The target was an actinomycete protein domain of the MarR type, a helix-turn-helix fold common among bacterial transcription regulators.

Target sequence: MPHLSSQQLRAWRGVLELQAVLMPKLEAELREETGLTINEFDVLYQLWRAPGGVRRVGDLANDVLVTPGGVTRLADRLVDRGLIEQRREEGRQAVQLALTSTGGHQIRAAMDVRFRGVRRRFVDLLDAEEVELLAKIWARLQAHNAGED

The site combined a hydrophobic and aromatic patch (Phe41, Tyr45, Met111, Phe115) with acidic side chains (Asp42, Asp63) and basic ones (Arg49, Arg55, Arg114). Against it lay a 65-residue minibinder with two helices joined by a loop.

Starting binder: SFEEFLAEAEEIYRKYRRRIARIEREARERGESEEDVEIAKTFAAEKYLFLFNELVASYLESLLQ

Backbone model:
């Protein structure tokens, strides 16, 4: 019993290979259809989720998983495109980033692009029972192996 | 170096786990729907994989030096 069967190996390799195939395709579709990189998408999405569409730059930088210099460059590009604006209020020392109306439309459109890509490349290739089973399988395996922070 | 790669990989994973915990906490505080929470977690996971894949690519490129 020390070996895995061919079917067990194919199931395990599916976990390893599927994300490697899908992620570059989804990233390319986002860039081509919206002009956004994944990092720009993340910034806009974090603002879109925030109350009022506003976050302090420092708080956003802690949440965005990029280098510190990368956050500044991301913000500058998004300001230049009119998707966010910088705010500095008198009496406040911290700079805030705010989603513009155009930025709000852009992030919603970008979310739609992401969802369509996942639907075409994953969801639509499965029937409803297969989707439900996969969600249950992933939840069980993740719960067993997830560490506590 | 490989040690630097491991340290960075662990840092990215810890940040991802903290973001997941933040999503769950904010959802409870704001009464967000299960669907909205799953969307947020999905985008967090995609961002994590993107960063991890970039880290691996950068490390492999450094081996050519």
């Amino acid at each position: 019993m020390p070996h895995l069967s061919s079917q067990q190996l194919r199931a395990w390799r599916g976990v390893l290979e599927l994300q490697a195939v899908l992620m570059p395709k989804l990233e390319a579709e986002l860039r081509e259809e919206t002009g956004l990189t994944i990092n720009e998408f993340d910034v806009l999405y974090q603002l879109w989720r925030a109350p009022g569409g506003v976050r302090r730059v420092g708080d956003l930088a802690n949440d965005v998983l990029v280098t510190p210099g990368g956050v500044t460059r991301l913000a500058d590009r998004l300001v230049d495109r009119g998707l966010i604006e910088q705010r500095r209020e008198e009496g406040r020392q911290a700079v805030q980033l705010a989603l513009t109306s155009t930025g709000g439309h852009q992030i919603r459109a970008a979310m739609d692009v992401r969802f369509r890509g996942v639907r075409r490349r994953f969801v639509d290739l499965l029937d409803a029972e297969e989707v439900e089973l996969l969600a249950k399988i992933w939840a069980r395996l993740q719960a067993h192996n997830a560490g506590e922070d | 170096s490989f040690e630097e790669f491991l340290a960075e990989a662990e840092e990215i994973y810890r940040k991802y786990r903290r973001r997941i915990a933040r999503i769950e906490r904010e959802a409870r505080e704001r009464g967000e729907s299960e669907e909205d929470v799953e969307i947020a977690k999905t985008f967090a996971a995609e961002k994590y994989l993107f960063l991890f894949n970039e880290l691996v690519a950068s490390y492999l490129e450094s081996l050519l030096q």

Nothing here was measured: every structure and every effect on binding was a computed prediction. Each variant was built on the best design so far, the current lead, and compared with it.

## Positions 40 and 51

The first variant had leucine in place of Ala40 and valine in place of Leu51, and its predicted binding was weaker than that of the starting design. Both second-helix positions kept their partners, the target's Tyr45 and Arg49 for position 40 and its Leu65 for position 51. The contacts therefore did not explain the loss, although leucine may have been too bulky where alanine already reached the target.

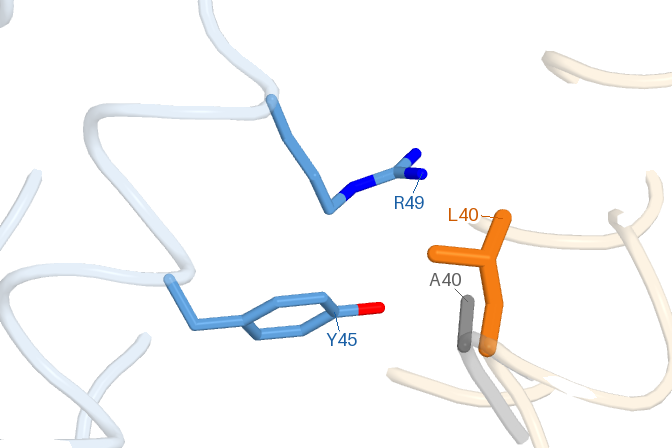
Leucine in place of binder Ala40 near target Tyr45 and Arg49, with the old side chain gray, the new one orange and the target's residues blue. These views use one predicted model apiece and draw its polar contacts as dashes; a bond that most other predictions lack is treated as absent in the text.

## Position 17

Predicted binding with histidine in place of Arg17 was about the same. Neither side chain made a lasting contact with the target from this spot on the first helix. A tie was not enough to replace the current lead, so arginine stayed.

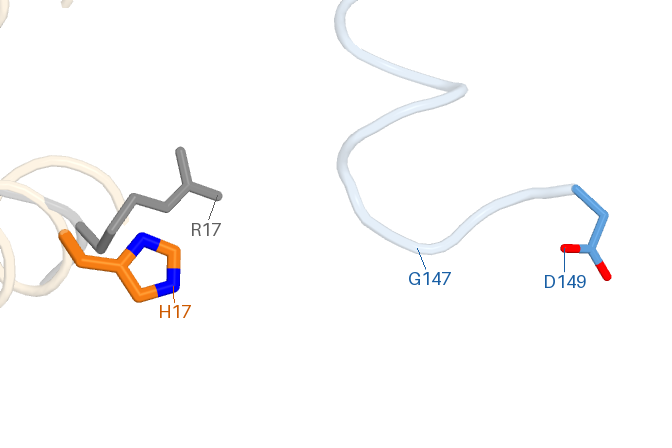
Histidine in place of binder Arg17, with target Gly147 and Asp149.

## Positions 39 and 43

Glutamine in place of Ile39, together with serine in place of Phe43, greatly reduced predicted binding. Gln39 still rested against the target's Phe115, as isoleucine had. Phe43, however, had nestled among the target's Phe41, Tyr45, Met111, Arg114 and Phe115, and serine reached only Tyr45. The binder's Ala40 also lost touch with Tyr45. Putting polar side chains against this patch probably sacrificed much hydrophobic burial, though the mutations were not tested separately.

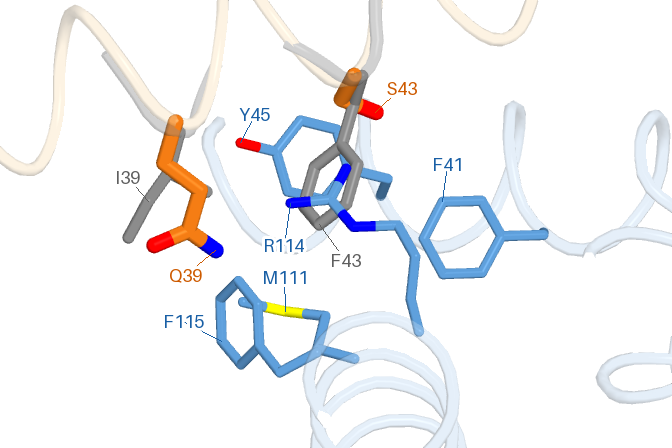
Serine in place of binder Phe43 and glutamine in place of Ile39, with target Phe41, Tyr45, Met111, Arg114 and Phe115.

## Positions 22 and 43

With tyrosine in place of Arg22 and leucine in place of Phe43, predicted binding fell. On the first helix, Arg22 had formed a salt bridge with the target's Asp63, whereas tyrosine merely grazed its Arg49. Leu43 kept the target's Phe41 and Tyr45 but fell short of Met111, Arg114 and Phe115. The binder's Glu26 also lost its salt bridge to target Arg49. Either mutation could have been responsible.

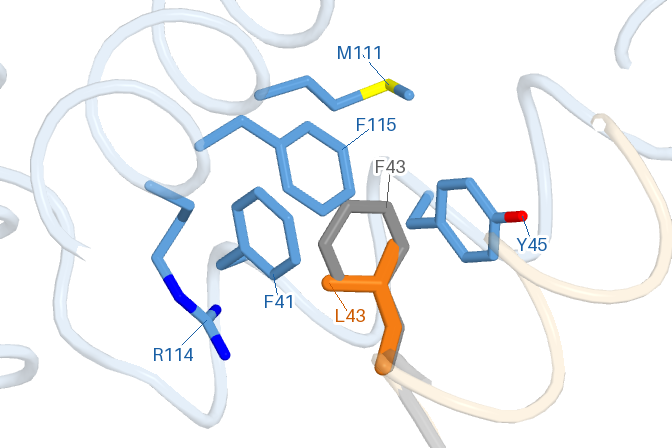
Leucine in place of binder Phe43, with target Phe41, Tyr45, Met111, Arg114 and Phe115.

## Positions 51 and 53

For this binder, alanine in place of Leu51 with arginine in place of Asn53 was predicted to be roughly neutral. Alanine still touched the target's Leu65. Position 53 exchanged a hydrogen bond to the target's Gln19 for a salt bridge to its Glu27, while the binder's Lys47 lost its bridge to target Asp42. Gains and losses may have cancelled, and the starting design remained the current lead.

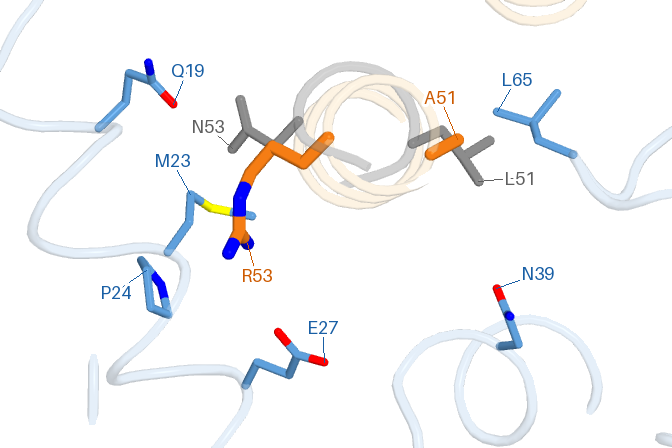
Arginine in place of binder Asn53 and alanine in place of Leu51, with target residues including Gln19, Glu27 and Leu65.

## Position 13

The next variant carried arginine in place of Tyr13, and it was predicted to bind more strongly than the current lead. Neither residue steadily touched the target, so the effect was presumably indirect. Nearby on the first helix, Ile12 gained packing against the target's Val66, and Lys15 gained hydrogen bonds to the backbone of its Asn62 and Leu65. The binder's Lys47 and Leu51 meanwhile stopped packing against Leu65, suggesting a small shift in how the helices sat. Arg13 was carried forward.

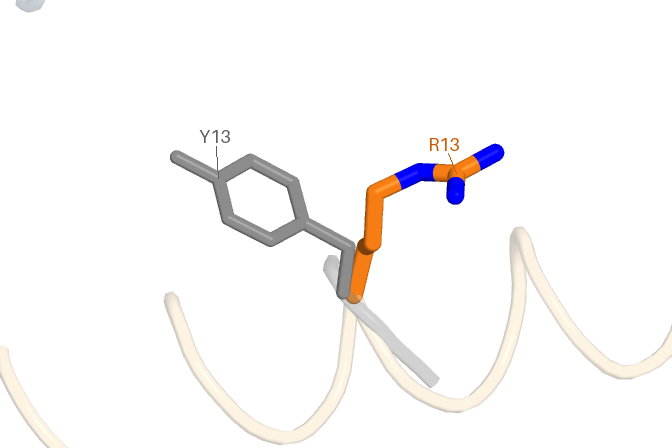
Arginine in place of binder Tyr13, with no target residue close enough to be drawn.

## Positions 22 and 46

Predicted binding with tryptophan in place of Arg22 and arginine in place of Glu46 was far weaker. Arg22 had hydrogen-bonded to the target's Gln46 and paired with its Asp63, while tryptophan only brushed Arg55 and Asp63. On the second helix, Glu46 had formed a salt bridge with the target's Arg114, and arginine now put a like charge there. A new bridge from Arg46 to the target's Glu27 apparently could not make up for these losses.

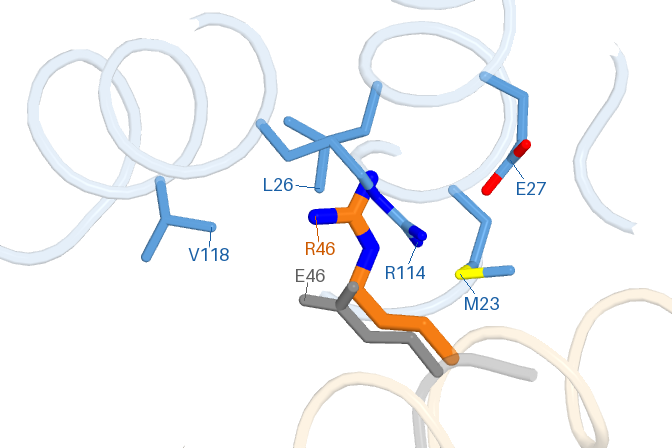
Arginine in place of binder Glu46, with target residues including Glu27 and Arg114.

## Positions 12 and 19

Arginine in place of Ile12, combined with tyrosine in place of Arg19, reduced predicted binding. Position 12 moved its packing from the target's Val66 to Leu65. Arg19 had formed salt bridges to the target's Asp42 and Asp63 and a hydrogen bond to the Asp63 backbone, but tyrosine only leaned against Gln46 and Asp63. Removing a positive charge from between these acids was a plausible cause, though Arg12 may have contributed.

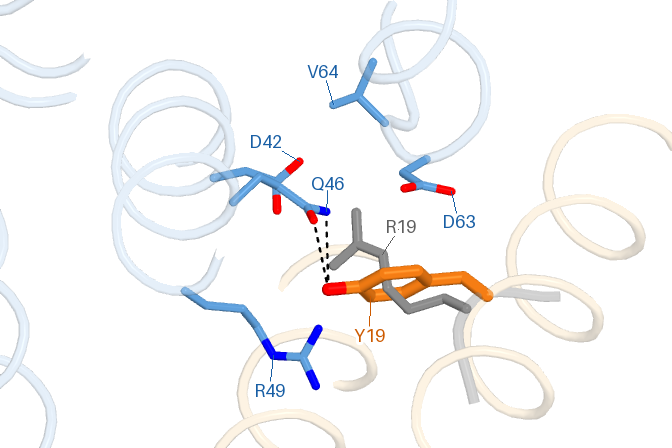
Tyrosine in place of binder Arg19, with target residues including Asp42, Gln46 and Asp63.

## Position 39

With phenylalanine in place of Ile39, predicted binding dropped. The ring reached the target's Tyr45 and Met111 as well as Phe115, which isoleucine had already touched. However, the binder's Phe43 lost Met111 and Phe115 and instead met the target's Ile38 and Asp42. The new ring seemed to crowd its neighbor out of the patch, so a mutation's own contacts can mislead unless those around it are checked too.

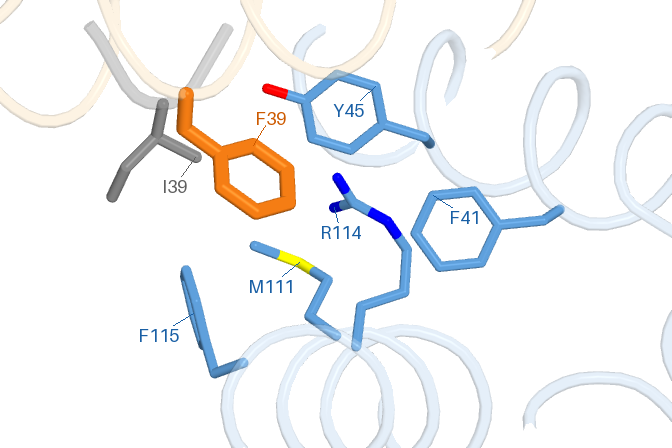
Phenylalanine in place of binder Ile39, with target Phe41, Tyr45, Met111, Arg114 and Phe115.

## Position 47

Arginine in place of Lys47 was predicted to hinder binding. It preserved the salt bridge to the target's Asp42 and the hydrogen bond to Asn39, but lost lysine's packing against Ile38 and its hydrogen bond to the Val64 backbone. The binder's Lys15 also lost its hydrogen bonds to the target's backbone. With the charge unchanged, the likely problem was shape, since arginine's broad, flat tip needs different geometry from lysine's compact amine.

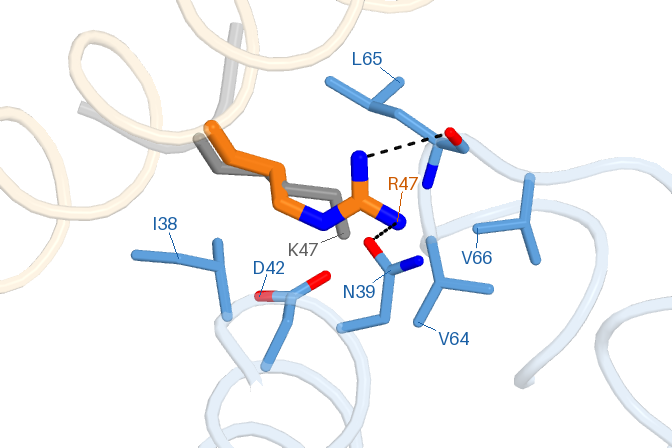
Arginine in place of binder Lys47, with target residues including Ile38, Asn39, Asp42 and Val64.

## Positions 22 and 43 revisited

This variant had isoleucine in place of Arg22 and tyrosine in place of Phe43, and its modelled binding was much weaker than that of the current lead. Isoleucine scarcely reached the target's Asp63, forfeiting the salt bridge there and the hydrogen bond to Gln46. Tyr43 retained the target's Phe41, Tyr45, Met111 and Phe115 but lost Arg114. Burying its hydroxyl may have been costly, although that could not be separated from the loss of Arg22.

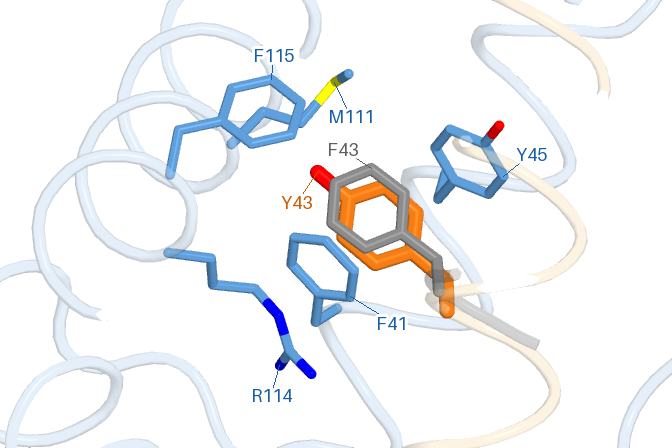
Tyrosine in place of binder Phe43, with target Phe41, Tyr45, Met111, Arg114 and Phe115.

## Position 40

Computed binding with glycine in place of Ala40 was essentially unchanged. Glycine gave up alanine's packing against the target's Arg49 and hardly touched Tyr45. Arg49 took on the binder's Asp36 as a salt-bridge partner and released Glu26, a rearrangement that may have compensated. Alanine was retained.

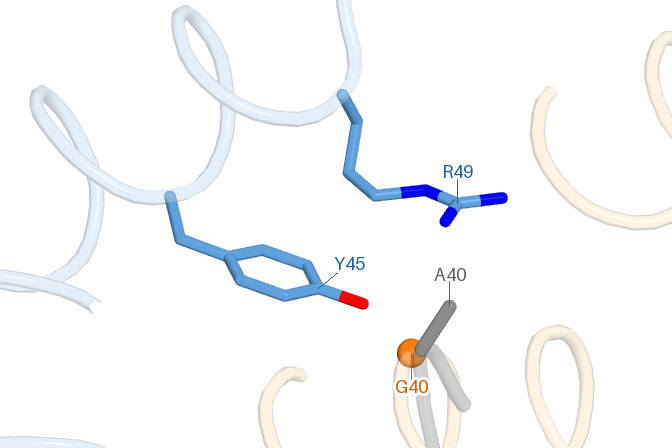
Glycine in place of binder Ala40, with target Tyr45 and Arg49.

## Positions 23 and 43

Alanine in place of Ile23, along with isoleucine in place of Phe43, lowered predicted binding. Position 23, on the first helix, only skimmed the target's Arg49 before and after. Ile43, like leucine earlier, held the target's Phe41 and Tyr45 but missed Met111, Arg114 and Phe115. The resemblance suggested that these aliphatic side chains could not span the patch, though neither was tested alone.

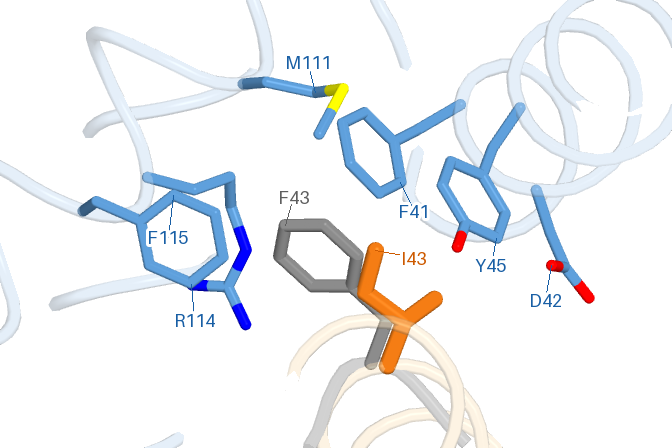
Isoleucine in place of binder Phe43, with target residues including Phe41, Tyr45, Met111, Arg114 and Phe115.

## Positions 19 and 36

With methionine in place of Arg19 and proline in place of Asp36, predicted binding declined. Methionine lay against the target's Asp63 but, being uncharged, could not pair with it or with Asp42. Asp36 had made only glancing contact with the target's Tyr45, and proline made no steady contact. The lost salt bridges echoed the Tyr19 variant, but proline could also have disturbed the second helix.

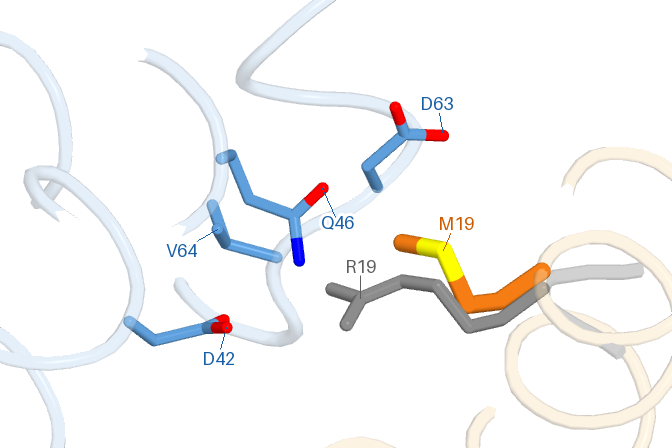
Methionine in place of binder Arg19, with target Asp42, Gln46, Asp63 and Val64.

## Position 46

Valine in place of Glu46 was predicted to hinder binding. It traded the salt bridge with the target's Arg114 for packing against Met23, and the binder's Arg19 lost its bridge to target Asp63. This single mutation supported the inference, consistent with the Arg46 variant, that an acid was the better partner for Arg114.

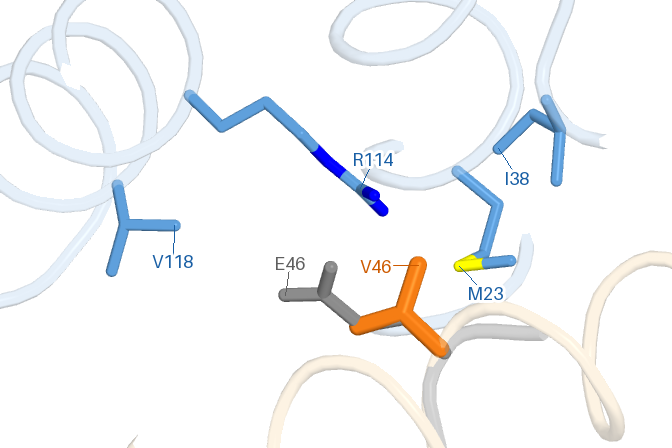
Valine in place of binder Glu46, with target Met23, Ile38, Arg114 and Val118.

## Positions 8 and 30

With arginine in place of Glu8 and tryptophan in place of Arg30, the variant's predicted binding was stronger than that of the current lead. Position 8 had no steady target contact in either form. Arg30, late in the first helix, had touched the target's Pro51 and hydrogen-bonded to the Arg49 backbone, but at the price of neighboring positive charges. Tryptophan removed that repulsion and spread across Arg49, Ala50 and Pro51.

The binder's Arg22 also gained a hydrogen bond to the backbone of target Asp59, while Ile12 let go of target Val66. Trp30 offered the more direct explanation, but an effect of Arg8 could not be excluded. Both mutations were carried forward.

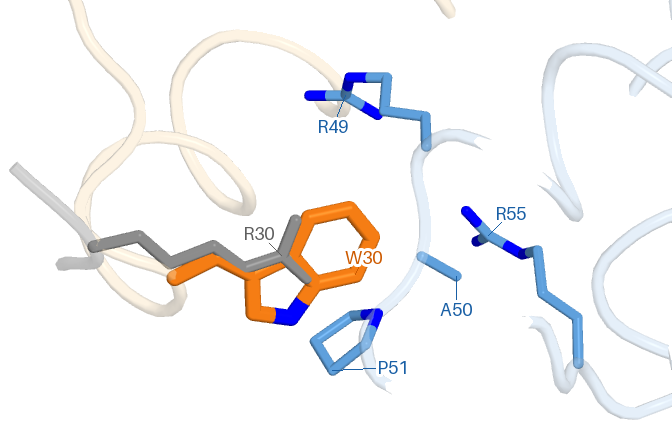
Tryptophan in place of binder Arg30, with target Arg49, Ala50, Pro51 and Arg55.

## Position 2

Predicted binding with tyrosine in place of Phe2 stayed level. Neither ring, near the binder's N terminus, engaged the target steadily, and phenylalanine was kept.

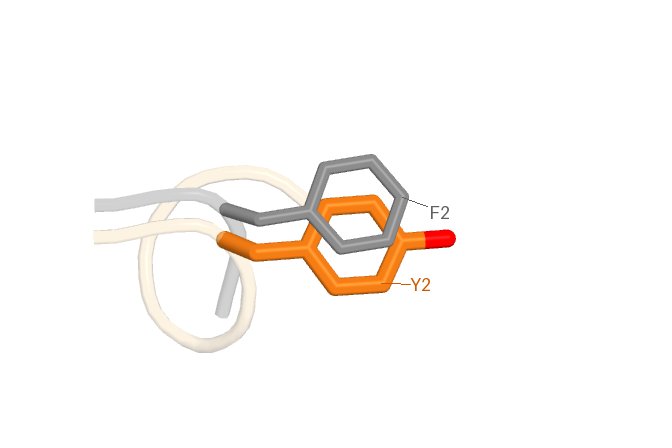
Tyrosine in place of binder Phe2, with no target residue close enough to be drawn.

## What the predictions favored

The best design overall carried Arg8, Arg13 and Trp30. It was predicted to bind more strongly than the starting design, and its interface was modelled with confidence.

Final binder: SFEEFLARAEEIRRKYRRRIARIEREAREWGESEEDVEIAKTFAAEKYLFLFNELVASYLESLLQ

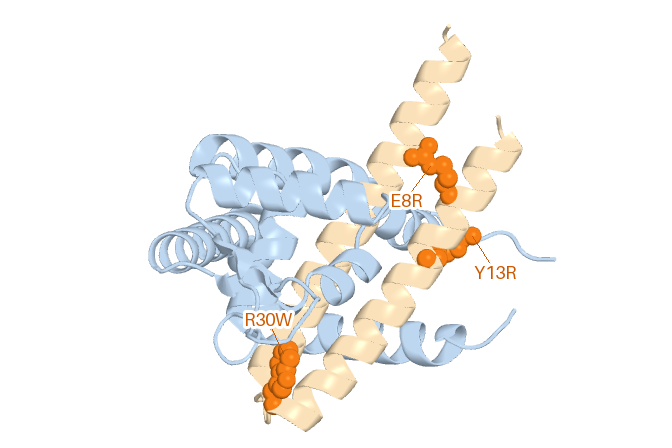
The final complex, with the target pale blue, the binder pale orange and the side chains that differ from the start as orange spheres.

On the second helix, the predictions favored phenylalanine at position 43, spanning the target's Phe41, Tyr45, Met111, Arg114 and Phe115. Every variant that replaced it fared worse, although each carried another mutation. Beside it, they favored isoleucine over a larger ring at 39 and a small residue at 40.

Around that core, they favored complementary charges: the binder's Arg19 and Arg22 toward the target's Asp63, with Arg19 and Lys47 toward its Asp42. Lysine was preferred to arginine at 47. Glutamate was preferred at 46, near the target's Arg114, although that salt bridge did not persist in the final model. The target's Arg49 was met by the binder's Glu26 and Glu32, which were never varied, and by an uncharged aromatic ring at 30. Arginine at 13 helped predicted binding without touching the target.

The changes to avoid, by these predictions, were shrinking or crowding Phe43, removing the positive charges that faced the target's aspartates, and setting new positive charges beside its arginines.